User: A binder for the Rikenellaceae ribosome maturation factor RimP faces a mixed surface of strand backbone, hydrophobic patches and charged loops. Which side chains suit it?

Target: MIETKKIIEAAERHLEGSDMFVVECTSTPGNEIELTIDSDTSVGIDACAELSRAVEAQFDRDEEDFSLTVMSAGIGSELKSLRQYRKLAGKSAEVLLTSGVKILAKLEEVTDEGITLSYEEKQAVEGKKKKQLVKVTRSYPFDQIKYTKEWLDFK

Starting minibinder: MKKEIFEVILINENGYQSLRLVVDKEWKKIRFDLTNTNKPFKKEDFKKKGVTIIFVDSKEELIKTFKKISEEVLKKLQ

Folding the sequences together gives this model.
Amino acid sequence: MIETKKIIEAAERHLEGSDMFVVECTSTPGNEIELTIDSDTSVGIDACAELSRAVEAQFDRDEEDFSLTVMSAGIGSELKSLRQYRKLAGKSAEVLLTSGVKILAKLEEVTDEGITLSYEEKQAVEGKKKKQLVKVTRSYPFDQIKYTKEWLDFK
Amino acid sequence: MKKEIFEVILINENGYQSLRLVVDKEWKKIRFDLTNTNKPFKKEDFKKKGVTIIFVDSKEELIKTFKKISEEVLKKLQ
Repeated sequence: MIETKKIIEAAERHLEGSDMFVVECTSTPGNEIELTIDSDTSVGIDACAELSRAVEAQFDRDEEDFSLTVMSAGIGSELKSLRQYRKLAGKSAEVLLTSGVKILAKLEEVTDEGITLSYEEKQAVEGKKKKQLVKVTRSYPFDQIKYTKEWLDFK
Repeated sequence: MKKEIFEVILINENGYQSLRLVVDKEWKKIRFDLTNTNKPFKKEDFKKKGVTIIFVDSKEELIKTFKKISEEVLKKLQ
């Protein structure tokens, strides 16, 4: 059985110095290995083919049968790394808090500790009878976030 | 979300190589994956609803065909 740690290490060596990075690596009992990568820009097919070849060269197929899938990160999937958060900065996000609150917001800032979101919410405003939409900016530590996804709303 | 999938497949003595293009029409974006396997398989396993399957005879054709499909899809998404 091939260890996913060894797959990740081989991939990281190949990707050193590039704008591509490992998001995750999974394996099944049947040695069906999925290596997900992302890029600060875009992932190209030639780059994926080169990565696949480099990773496979570290392992002996004569000793074990395996399937290696190198794939680009899914569109609209949950973010899994700080680097993916930074790539989304300035764009719209769907954030589910551990409290169960869902926020649709602009991702204003990403730090090692959390994120800052801006969005509109209805609040009572002094001198007004009806609640008004008010733009708010709030920061959330990562331990209060269940997931973050890119959001296709253009508000 | 509606997705369209194209898969280009090269079968060899010990397994297969495939390039799969996933087209997300809502996001107007594509993603892809590349699979290399020496595990047992059957051609019937590639027949999937909603997936356009193309078999090729060489690795050169695998890459060339995939790139052609990707370019055509990207033009339509503009």

Reply: The binder pairs its third strand with a target strand, setting its side chains against the neighboring helix and loops. All structures and binding outcomes here are computed, not measured. Each variant mutates the binder and is compared with the parent, the best design so far.

User: What does p.Asp24Tyr/p.Glu26Phe/p.Lys29Asn do?

Reply: Predicted binding is greatly reduced. In the parent, binder Asp24 grazes target Ile75, Lys29 rests against it, and loop residue Glu26 meets target Leu152. The variant has no reliable pose, and no single mutation can be blamed.

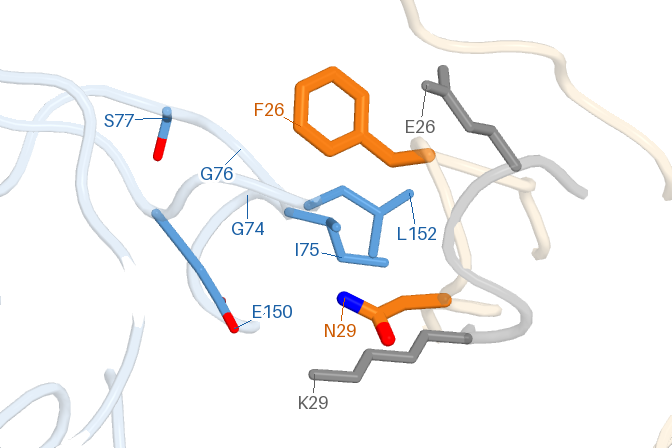
Mutations p.Glu26Phe/p.Lys29Asn on the parent's pose near target Ile75 and Leu152, with old side chains gray, new ones orange and target residues blue. Dashes in these pictures mark polar contacts in a single prediction; the description keeps to bonds found in a majority of the models.

User: And p.Trp27Val/p.Lys29His/p.Thr37Tyr?

Reply: This sharply reduces predicted binding. The parent's Trp27 reaches from a loop to target Ile75, Glu150, Trp151 and Leu152, while its Thr37 touches target Ser67. Losing the broad indole may contribute, but the variant's placement is uncertain and the mutations are not separated.

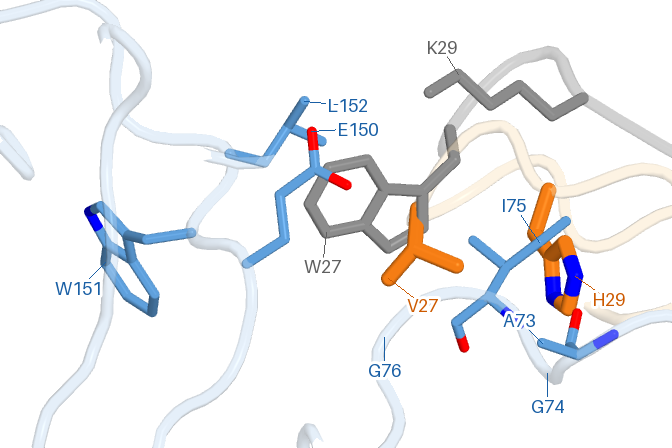
Mutations p.Trp27Val/p.Lys29His overlaid on the parent near target Ile75, Trp151 and Leu152.

User: What about p.Arg31Met, in the third strand?

Reply: Predicted binding is much reduced. Binder Arg31 only brushes the target from Ser72 to Ile75, so its contacts do not explain why methionine leaves no dependable pose.

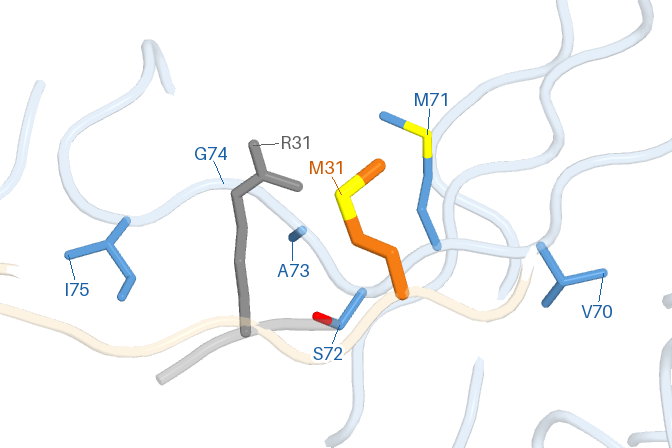
Mutation p.Arg31Met on the parent's pose beside target Val70 through Ile75.

User: Next door, how does p.Phe32Asn fare?

Reply: It greatly reduces predicted binding. Binder Phe32 nestles against target Val43, Gly44, Ile45 and Cys48, while its backbone hydrogen-bonds to target Ser72. Small, polar asparagine probably cannot cover this hydrophobic patch, and no convincing complex emerges.

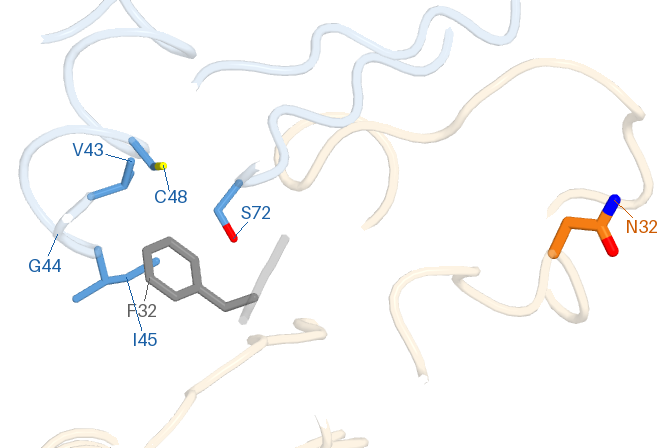
Mutation p.Phe32Asn overlaid on the parent near target Val43, Ile45 and Cys48.

User: What happens with p.Asp24Asn/p.Ile30Arg/p.Phe32His?

Reply: Predicted binding is strongly reduced, and the pose is unresolved. Binder Asp24 and Ile30 only skim target Ile75 in the parent. A more polar ring at 32 or a new charge at 30 could hurt, but neither is isolated.

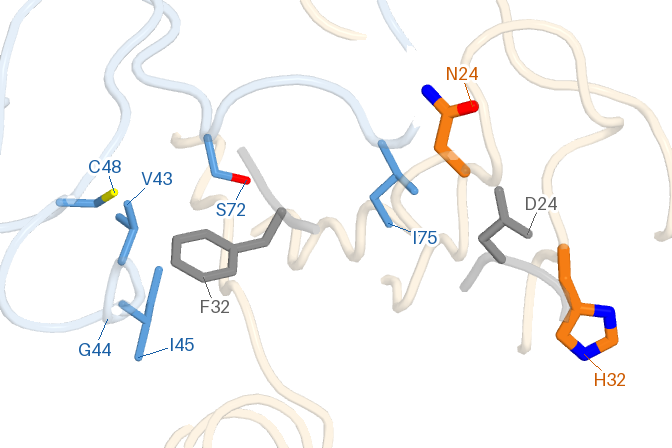
Mutations p.Asp24Asn/p.Phe32His on the parent's pose near target Ile45, Cys48 and Ile75.

User: And p.Phe32Trp?

Reply: Predicted binding is greatly reduced, with no trustworthy placement. Tryptophan is aromatic but bulkier, which suggests that the patch around target Ile45 and Cys48 selects for shape as well as hydrophobicity.

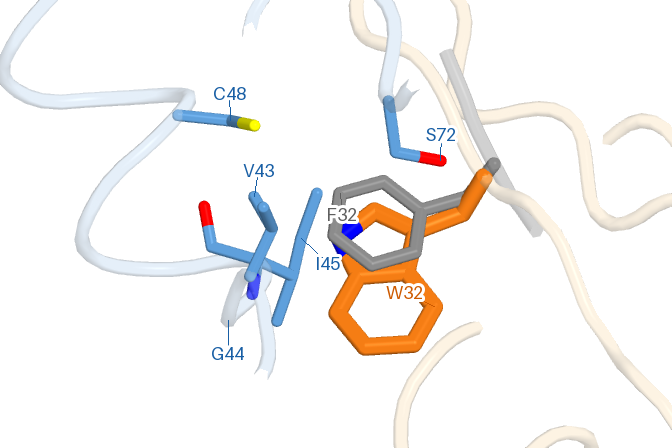
Mutation p.Phe32Trp overlaid on the parent near target Val43, Ile45 and Cys48.

User: Further along the strand, what does p.Asn36Val do?

Reply: It reduces predicted binding by a wide margin. Binder Asn36 hydrogen-bonds to target Glu56 through its side chain, and to target Arg61 and Leu68 through its backbone. Valine has no polar side chain to offer, perhaps explaining why the variant finds no clear pose.

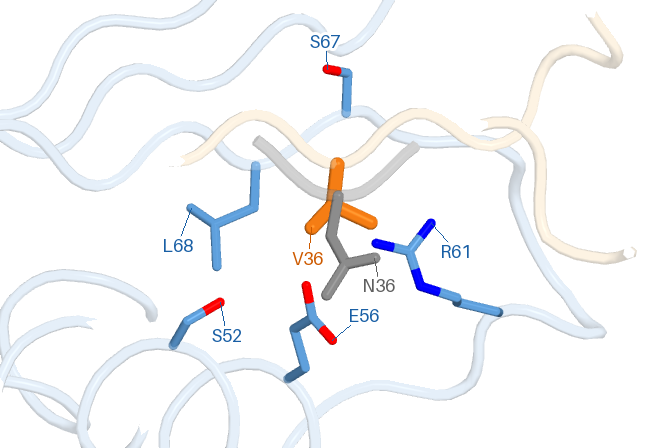
Mutation p.Asn36Val on the parent's pose near target Ser52, Glu56 and Arg61.

User: How about p.Asn38Glu, in the following loop?

Reply: Predicted binding is sharply reduced. Binder Asn38 hydrogen-bonds to target Arg61, Asp65 and the Phe66 backbone. The variant cannot be placed reliably, plausibly because glutamate is longer, lacks the amide donor and brings negative charge toward Asp65.

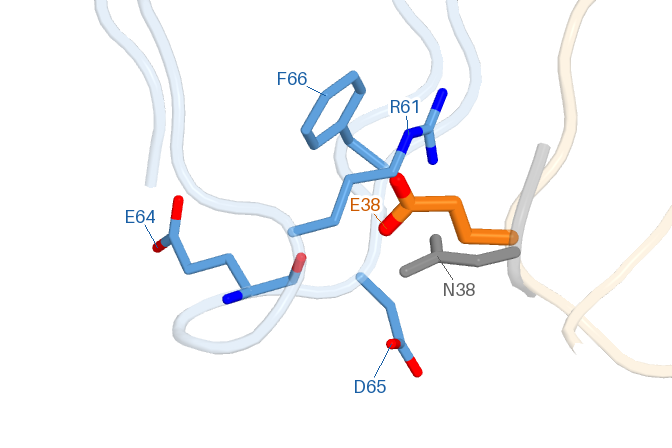
Mutation p.Asn38Glu overlaid on the parent near target Arg61, Asp65 and Phe66.

User: What does p.Phe32Gln give?

Reply: Greatly reduced predicted binding, without a credible pose. Glutamine reaches further than asparagine, but its amide presumably makes just as poor a substitute for the nonpolar ring.

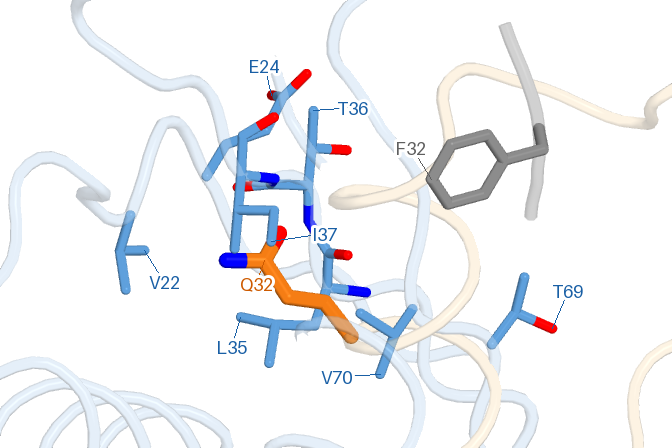
Mutation p.Phe32Gln on the parent's pose, with target Val22, Leu35, Ile37 and Val70.

User: And p.Trp27Gly/p.Leu34Lys/p.Asn38Thr?

Reply: Predicted binding is far lower, and the arrangement is uncertain. The binder loses its indole, gains a charge where Leu34 meets target Ala49, and gives up the amide at 38. Any of these could matter. The starting design remains the parent.

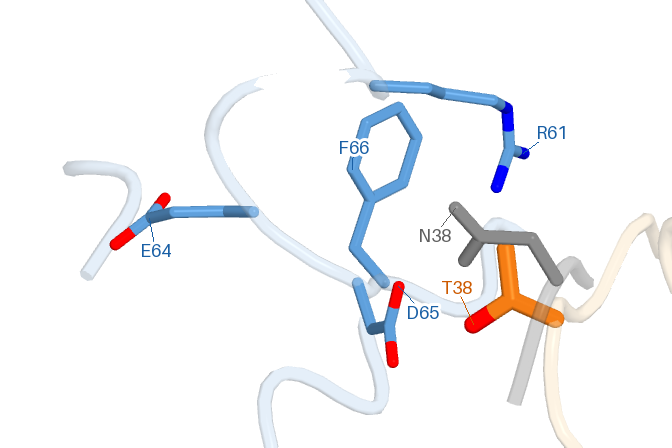
Mutation p.Asn38Thr overlaid on the parent near target Arg61, Asp65 and Phe66.

User: In the binder's helix, what does p.Lys67Ile do?

Reply: Predicted binding is improved, and this variant becomes the parent. Binder Lys67 lies against target Ile45 and forms a salt bridge with Asp46, whereas isoleucine hardly reaches Ile45, so local contacts do not explain the gain. Elsewhere, binder Trp27 trades target Ile75, Glu150 and Leu152 for Glu78, Tyr147 and a hydrogen bond to the Gly76 backbone.

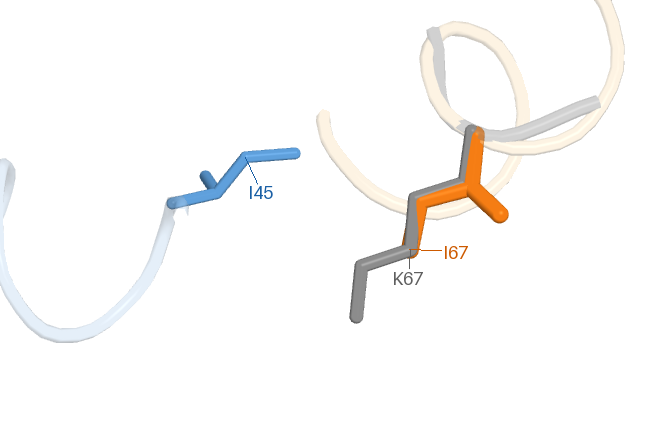
Mutation p.Lys67Ile beside target Ile45, with the old binder laid onto the new pose.

User: What follows from p.Asn14Lys/p.Asp33Ser/p.Ile67Lys?

Reply: Together they improve predicted binding, and all are carried forward. Restored binder Lys67 regains target Ile45 and Asp46, while loop position 14 makes no lasting contact either way. Binder Ser33 keeps aspartate's contact with target Met71 but drops Thr69. Binder Asn36 gains a hydrogen bond to target Glu56, and Trp27 loses its recent contacts. Removing a charge beside methionine may help, though no mutation can take sole credit.

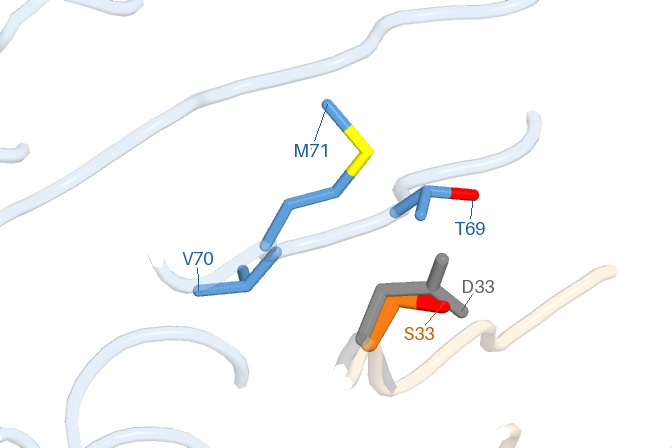
Mutation p.Asp33Ser beside target Thr69, Val70 and Met71.

User: How does p.Thr37Val compare?

Reply: Predicted binding is reduced, so threonine stays. In this parent, binder Thr37 hydrogen-bonds to target Ser67. Valine, similar in size, only grazes it, suggesting that the hydroxyl matters. The binder's links to target Glu56 and Asp46 also disappear, although Leu34 and Leu77 gain packing with target Cys48 and Phe154, respectively.

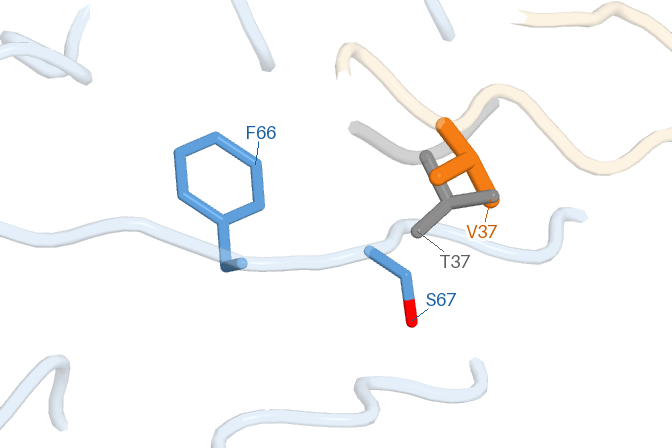
Mutation p.Thr37Val beside target Phe66 and Ser67.

User: And p.Arg31Leu?

Reply: It greatly reduces predicted binding, leaving no reliable pose. Binder Arg31 lightly touches target Met71 through Gly74, which again explains little. Since methionine also fares poorly, arginine's charge or polar tip may be important.

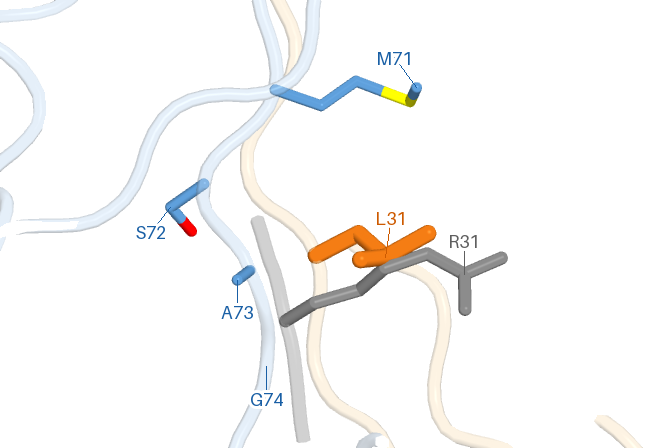
Mutation p.Arg31Leu beside target Met71 through Gly74.

User: What about p.Lys29Ala, early in the third strand?

Reply: Predicted binding is improved, making this the parent. Alanine keeps lysine's contact with target Gly76. Binder Trp27 now hydrogen-bonds to that glycine's backbone and leans on target Tyr147 and Lys149, so trimming the lysine may let the loop settle. The gain comes despite losing one hydrogen bond from binder Phe32 to target Ser72 and the link from binder Asn36 to target Glu56.

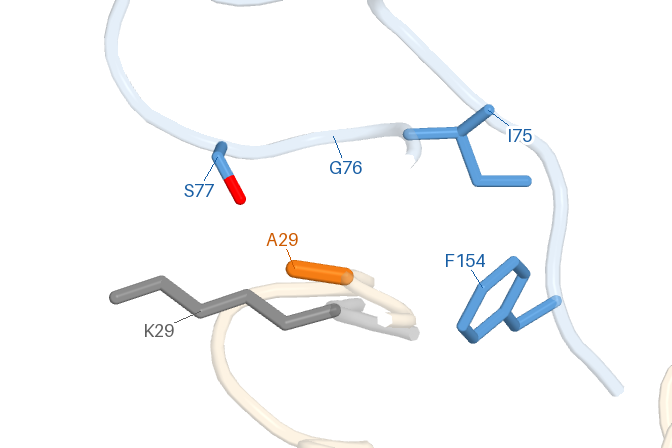
Mutation p.Lys29Ala near target Ile75, Gly76 and Ser77.

User: What does p.Lys28Phe do?

Reply: Predicted binding is strongly reduced. Binder Lys28 lies along target Phe154, presumably using its flexible hydrocarbon stem. A rigid ring may not fit there, but without a dependable pose the cause stays open.

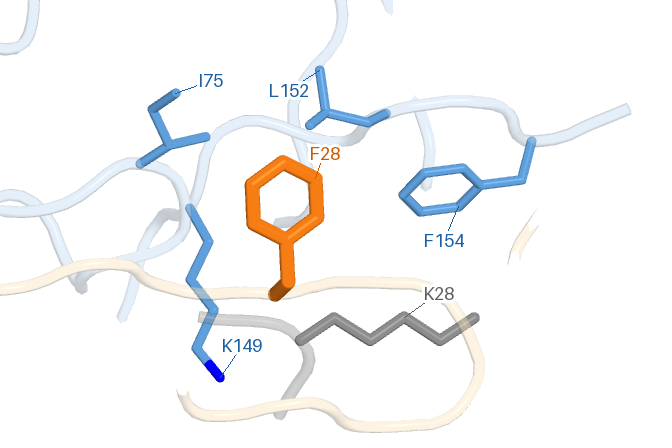
Mutation p.Lys28Phe near target Lys149, Leu152 and Phe154.

User: And p.Phe32Arg?

Reply: This greatly reduces predicted binding. Arginine keeps the backbone pairing with target Ser72 and touches Ile45, but loses the packing against Val43, Gly44, Cys48 and Ser72. Binder Trp27 also shifts from target Gly76 and Tyr147 toward Trp151. A flexible, charged side chain apparently covers the hydrophobic patch poorly.

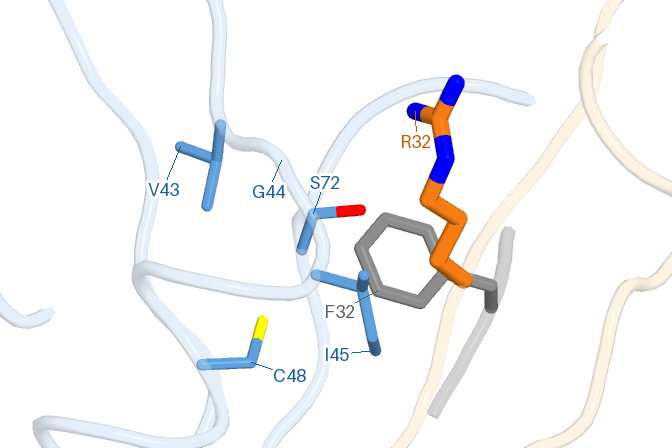
Mutation p.Phe32Arg near target Val43, Ile45, Cys48 and Ser72.

User: Which design ranks highest overall?

Reply: The one carrying p.Asn14Lys/p.Lys29Ala/p.Asp33Ser. Its predicted binding is greatly improved over the start, and its interface is modelled with confidence.

Final sequence: MKKEIFEVILINEKGYQSLRLVVDKEWKAIRFSLTNTNKPFKKEDFKKKGVTIIFVDSKEELIKTFKKISEEVLKKLQ

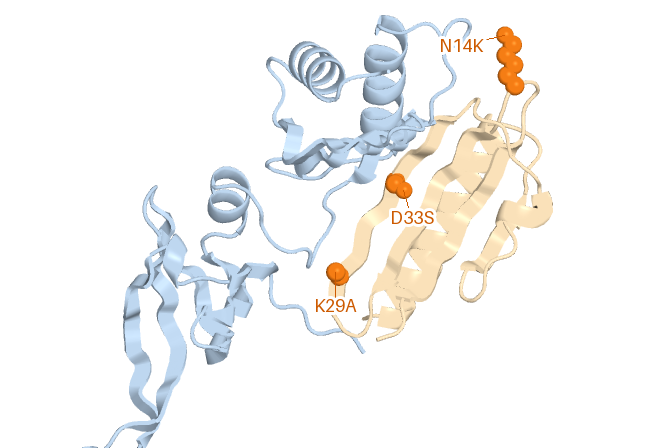
The final complex, with the target pale blue, the binder pale orange and the p.Asn14Lys/p.Lys29Ala/p.Asp33Ser side chains as orange spheres.

User: What does this target want from a binder?

Reply: The predictions favor a strand whose backbone pairs with target Ile75, Ser72, Val70 and Leu68 through binder positions 30, 32, 34 and 36. Phenylalanine suits position 32, with binder Leu19, Leu34 and Phe66 adding hydrophobic cover on the target helix.

At one end, they favor compact hydrogen-bonding side chains: binder Asn36 for target Ser52, Thr37 for target Ser67, and Asn38 for target Arg61 and Asp65. Binder Lys39 adds a salt bridge to target Glu32. At the other end, they favor small Ala29 alongside binder Trp27, Lys28 and Arg31. Binder Ser33 and Lys14 are supported only in combination.

The predictions argue against polar, charged or larger replacements at 32, valine at 36 or 37, glutamate at 38, phenylalanine at 28, and hydrophobic substitutes at 31, however light that arginine's contacts appear.